The target was an SMI1 / KNR4 family protein from Gimesia fumaroli: MTPYYKSMQKSVTRLIEQLNQYQKDSSILEVKEEWLAEIENKYPRMPEDLKELYLTLGYGSIASSSYMIHIPTEPDEIYDEETAKGLEGILIVGDDFSGTCEAYNAKQGWLFGTIGSHGQFEEYGPEVPGLVHFLIDWFVEDK

The starting binder was a 113-residue nanobody: QVQLVESGGGLVQPGRSLRLSCAASGYSISKKFVAWYRQAPGKQRELVASISRTIPAGYADSVKGRFTISRDNGKNTVYLQMNSLKPEDTAVYYCNVWGKDYWGQGTQVTVSS

The site combined an acidic stretch (target E74, D76 and E77) with a largely hydrophobic surface (target L29, W35, I39, Y59, M68 and I71). Residues are numbered sequentially along each chain, not by an antibody scheme, and belong to the binder unless marked as the target's. Each design was built on and compared with the best so far, called the template. All structures and binding effects were computed rather than measured, and may be mistaken.

## Design 1: S50T+I55S+P56D

In CDR2, S50 hydrogen-bonded to target Y59, I55 lay against target W35 and I71, and P56 also touched target W35. Introduced into the template, these changes produced no net change in predicted binding. T50 kept the hydrogen bond and added packing, S55 made no stable contact, and D56 stayed on target W35 but near the like charge of target E38. Added packing may have offset the losses. The starting design remained the template.

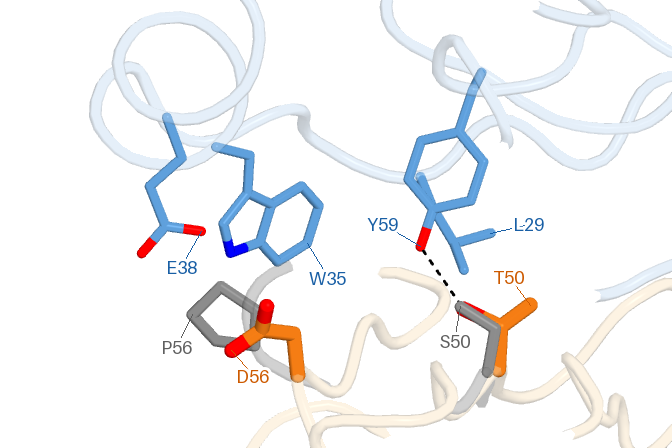
S50T and P56D are shown with old side chains in gray, new ones in orange, and target W35, E38 and Y59 in blue. These views use one predicted model apiece and draw its polar contacts as dashes; some don't hold up in repeat predictions, and the text doesn't count them.

## Design 2: K31G+R53K+T54L

K31 in CDR1 only grazed the acidic stretch, R53 formed salt bridges with target E74 and D76, and T54 touched target I39 and hydrogen-bonded to target E77. With these changes, affinity was expected to stay about level, and the template was retained. K53 preserved both salt bridges, suggesting that either positive side chain served, while L54 exchanged the threonine's contacts for packing against target E74.

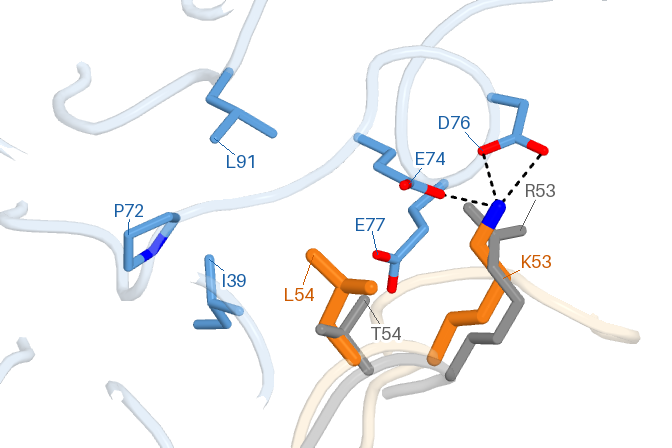
R53K and T54L are shown with target I39, E74, D76 and E77.

## Design 3: S52E+T54D+I55V

S52 lay at the edge of target E77, T54 hydrogen-bonded to it, and I55 contacted target W35 and I71. The computed verdict was a large loss. E52 and D54 both put negative charge beside target E77, and R53 lost its salt bridge to target E74. Repulsion was a likely cause, although V55 also gave up target I71.

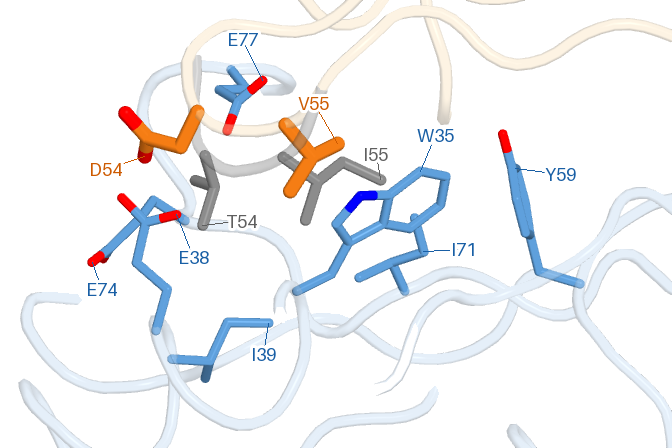
I55V and T54D are shown with target W35, I71, E74 and E77.

## Design 4: K32H+I55L+G99F

K32 hydrogen-bonded to the backbone of target D76 and Y79, I55 touched target W35 and I71, and G99 in CDR3 skirted target I78 and D95. Relative to the template, predicted affinity was lowered. L55 kept the same partners and F99 reached target I78 and Y79, but H32 made neither hydrogen bond. Histidine probably lacked the reach and charge of lysine.

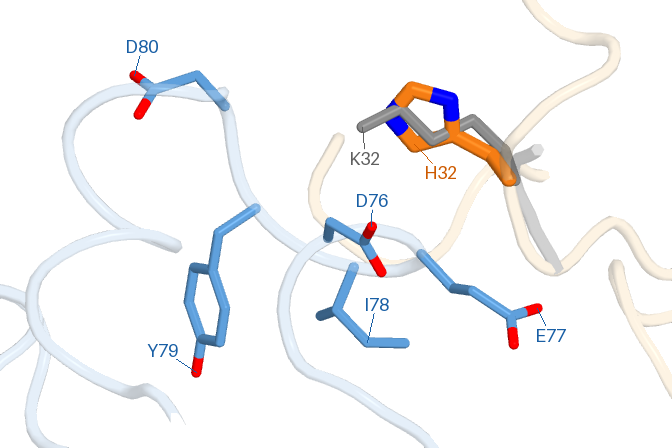
K32H is shown with target D76, E77, I78 and Y79.

## Design 5: S50R+R53W+G99V

S50 bonded to target Y59, R53 paired with target E74 and D76, and G99 made little contact. Together, the changes produced a large loss in modelled binding. No reliable pose emerged, so contacts could not explain the result. Crowding at position 50 and removal of the positive charge at 53 were plausible causes.

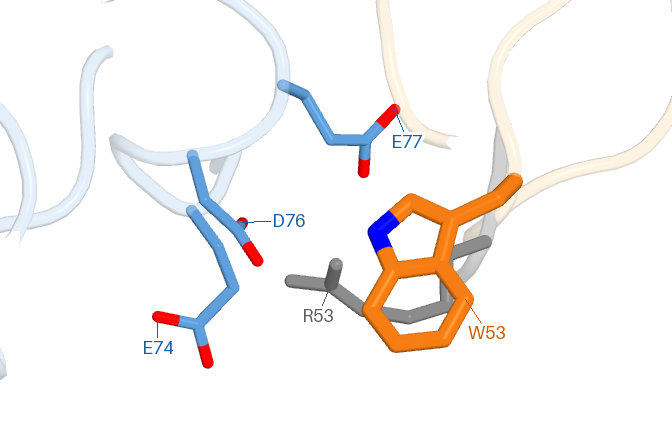
R53W is shown with target E74, D76 and E77.

## Design 6: S52T+R53K+W98V

S52 brushed target E77, R53 bridged to target E74 and D76, and W98 in CDR3 rested on target Y59, M68 and H70. With these changes, affinity was expected to increase, and this design became the template. K53 kept the salt bridges, T52 made only light contacts, and V98 retained target M68 and H70. Elsewhere, L47 reached target M68 and K100 reached target I78. The smaller valine may have let its neighbors settle closer, but its effect was not isolated.

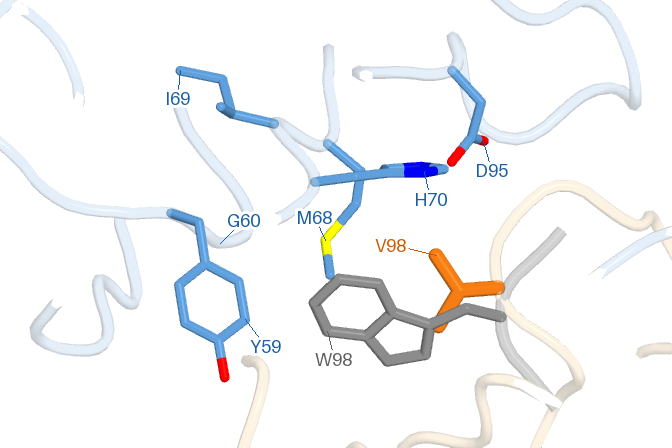
W98V is shown with target Y59, M68 and H70.

## Design 7: F33K+S50D+I55S

In the new template, F33 in CDR1 lay against target H70 and T73, S50 bonded to target Y59, and I55 touched target W35, I39 and I71. The predicted result was a large loss. K33 hydrogen-bonded to target H70 and D50 to target Y59, but S55 scarcely reached the surface and CDR3 lost packing. Polar contacts apparently could not replace hydrophobic ones. I55S had been tolerated in design 1, which pointed toward the other changes or the combination.

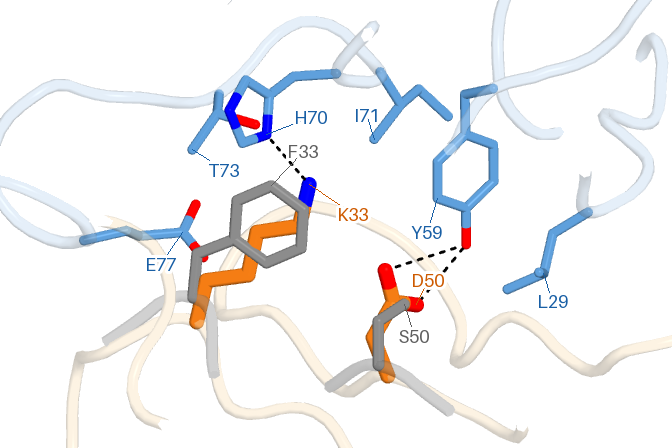
F33K and S50D are shown with target Y59, H70, T73 and E77.

## Design 8: K32L+F33I+V97S

K32 bonded to the backbone of target D76 and Y79, F33 covered target H70 and T73, and V97 grazed target E77 and I78. Computed affinity fell below that of the template. L32 touched target I78 but had no side-chain donor for hydrogen bonds, I33 kept a backbone bond to target E77 without the ring's packing, and S97 remained peripheral. These losses in CDR1 probably outweighed new contacts from Y27 and K31.

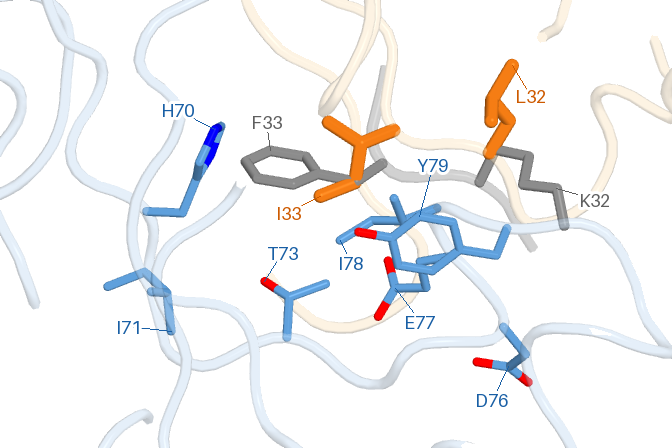
F33I and K32L are shown with target H70, T73, D76, E77 and Y79.

## Design 9: S50I+G58Y+V98I

S50 bonded to target Y59, G58 in CDR2 lay just beside target L29 and Y59, and V98 contacted target M68 and H70. Placed in the template, the changes caused a large drop in predicted binding. The binder could not be positioned with confidence. All three residues had grown, so crowding was possible, though no contacts were available to confirm it.

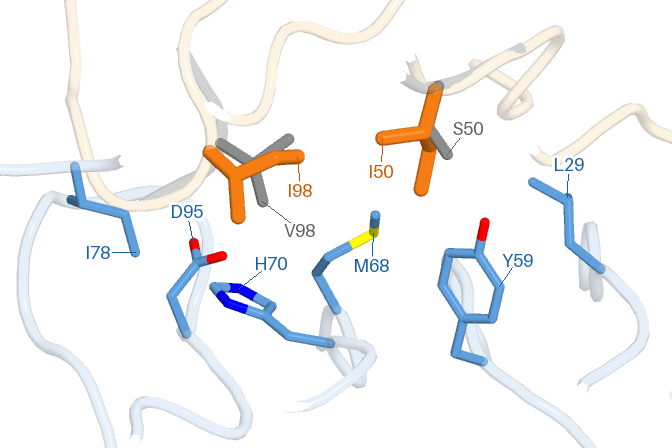
V98I and S50I are laid onto the template's pose, with target L29, Y59, M68 and H70.

## Design 10: F33L+Y59W+V98Y

F33 touched target H70 and T73, the binder's own Y59 brushed target L29, and V98 sat on target M68 and H70. With these changes, affinity was expected to decrease sharply. Y98 packed broadly and hydrogen-bonded to target H70 and D95, whereas L33 kept only its backbone bond and W59 had no lasting contact. The tyrosine's added contacts seemingly could not make up for the missing ring at 33, or its bulk was itself a cost.

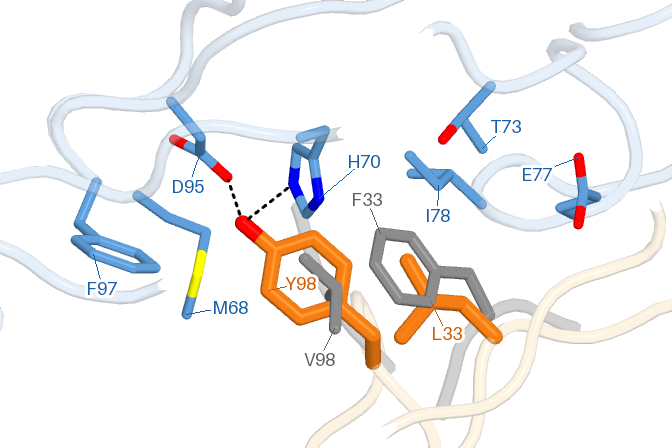
V98Y and F33L are shown with target M68, H70, T73 and D95.

## Design 11: K31Y+S50Y+I55L

K31 lay at the fringe of target D76 and E77, S50 bonded to target Y59, and I55 contacted target W35, I39 and I71. The modelled verdict was a large loss. With no dependable pose, the cause remained uncertain, but the result resembled designs 5 and 9, which also put a bulky residue at position 50.

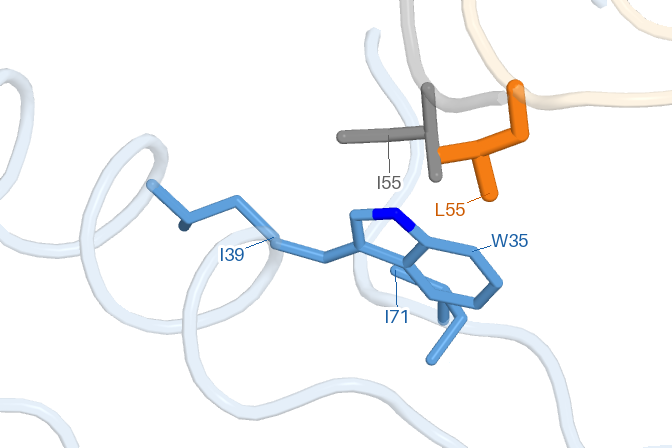
I55L is shown with target W35, I39 and I71.

## Design 12: K31G+T54L+G58T

K31 grazed target D76 and E77, T54 had no stable contact in this template, and G58 only approached target L29 and Y59. Relative to the template, predicted affinity was raised, and all three changes were carried forward. G31 stayed peripheral, L54 met target I39 and E74, and T58 packed against target L29, W35 and Y59, hydrogen-bonding to the last. Threonine's methyl and hydroxyl groups plausibly suited this patch. K31G and T54L had been part of neutral design 2, which suggested a role for G58T without isolating it.

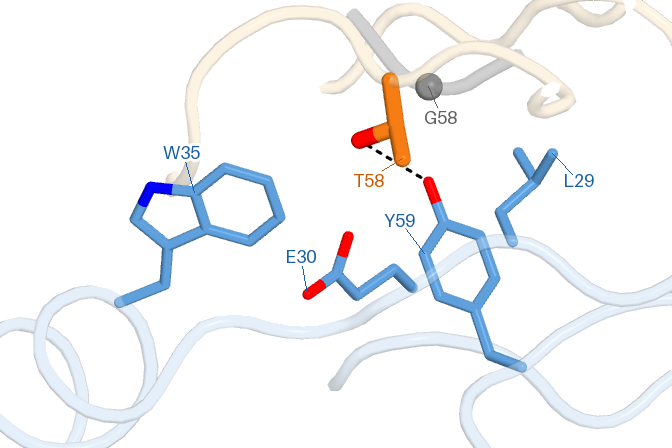
G58T is shown with target L29, W35 and Y59.

## Design 13: K32W+T52N+T58I

In the updated template, K32 bonded to the backbone of target D76, T52 packed against target I71 and T73, and T58 bonded to target Y59. These changes produced a large loss in computed binding. No trustworthy pose was available to explain it. Removal of the hydrogen-bonding amine at 32 and hydroxyl at 58 may have contributed.

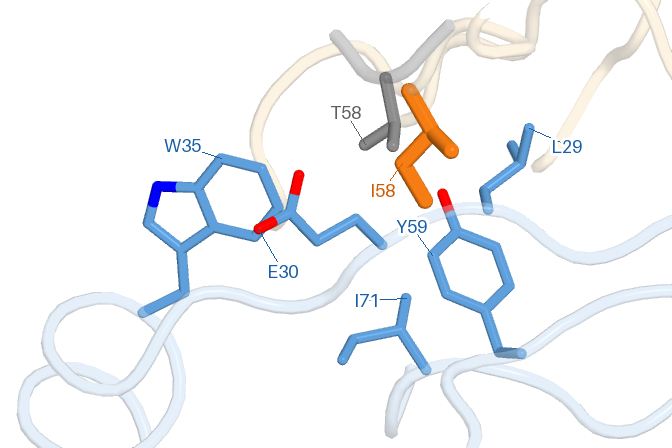
T58I is laid onto the template's pose, with target L29, W35 and Y59.

## Design 14: K53I+I55E+D101E

K53 paired with target E74 and D76, I55 lay among target W35, I39 and I71, and D101 in CDR3 touched target F97. With these changes, affinity was expected to fall steeply. The binding geometry was unresolved. Isoleucine cannot form salt bridges, and E55 would bring charge onto a hydrophobic patch, so either could have been responsible.

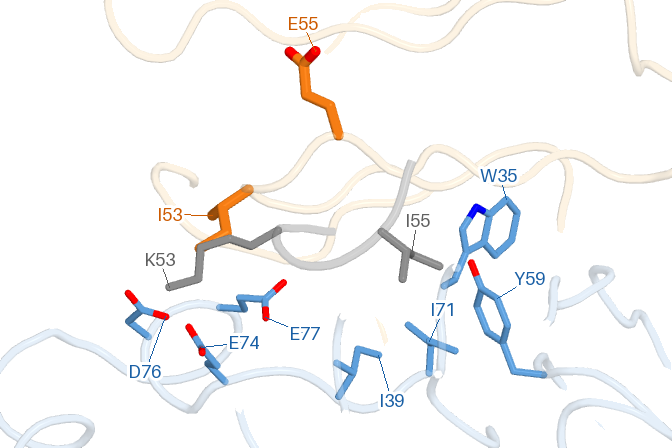
K53I and I55E are laid onto the template's pose, with target W35, I71, E74 and D76.

## Design 15: F33T+K53H+L54W

F33 covered target H70 and T73, K53 bridged to target E74 and D76, and L54 touched target I39 and E74. The predicted verdict was a large loss. W54 spread onto target E38, K42 and Y43, and T33 gained a hydrogen bond to target E77, but the aromatic packing at 33 and the salt bridges at 53 disappeared. The lost interactions probably mattered more than the new ones.

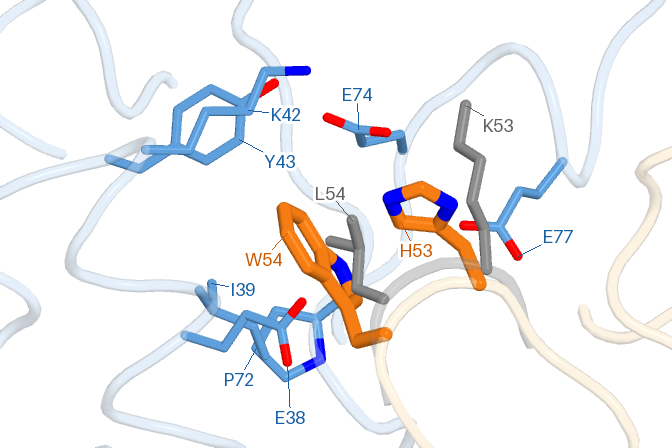
L54W and K53H are shown with target I39, K42, Y43, E74 and E77.

## Design 16: K32F+F33N+V98S

K32 engaged target D76, E77 and I78, F33 lay on target H70 and T73, and V98 contacted target M68 and H70. Modelled affinity was far lower than the template's. No pose was reliable enough to show why. Small polar residues at 33 and 98 would be expected to weaken packing around target H70, and F32 could not replace the lysine's hydrogen bond.

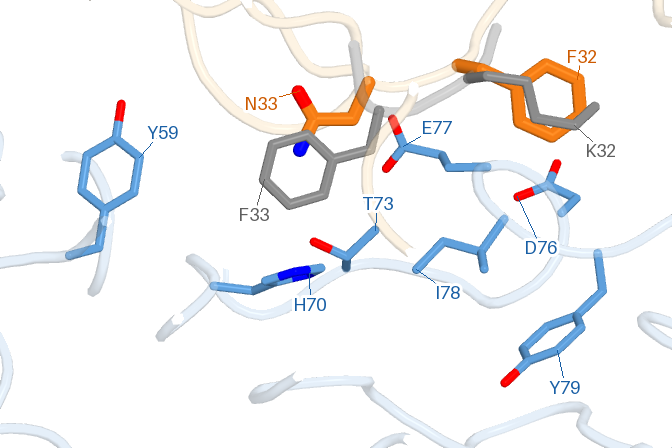
K32F and F33N are laid onto the template's pose, with target H70, T73, D76 and E77.

## Final design and site preferences

Design 12 was the best overall and was predicted to bind far better than the start. It carried K31G+S52T+R53K+T54L+G58T+W98V.

Its sequence was: QVQLVESGGGLVQPGRSLRLSCAASGYSISGKFVAWYRQAPGKQRELVASITKLIPATYADSVKGRFTISRDNGKNTVYLQMNSLKPEDTAVYYCNVVGKDYWGQGTQVTVSS

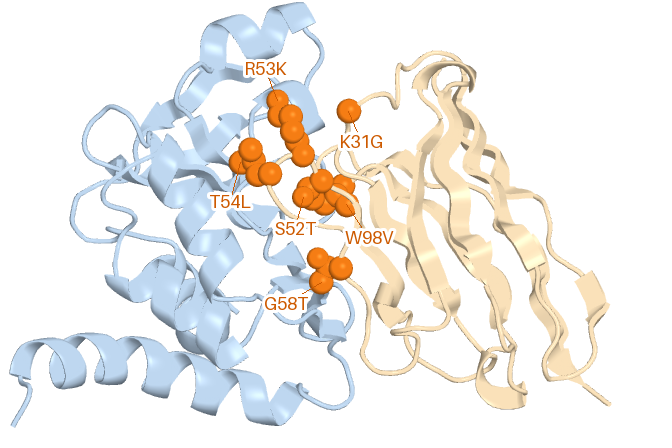
The final complex is shown with the target in pale blue, the binder in pale orange, and side chains that differ from the start as orange spheres.

Because changes always came in groups, the preferences of single positions were inferred. At the target's acidic stretch, the predictions favored lysine or arginine at 53, to pair with target E74 and D76, and lysine at 32, to reach the target backbone. Around target H70, they favored phenylalanine at 33 and a compact valine at 98. Every design that replaced K32 or F33 fared worse.

Beside target Y59, the predictions favored small hydroxyl-bearing residues: serine or threonine at 50 and threonine at 58. T52, L54 and I55 supplied packing across target W35, I39, I71 and T73, although serine at 55 was tolerated once. Framework residues L47, K64 and W103 also contacted the target but were never varied.

The predictions disfavored acidic residues beside target E77, bulky side chains at 50 or 58, and new contacts gained at the expense of K32, F33 or the positive charge at 53.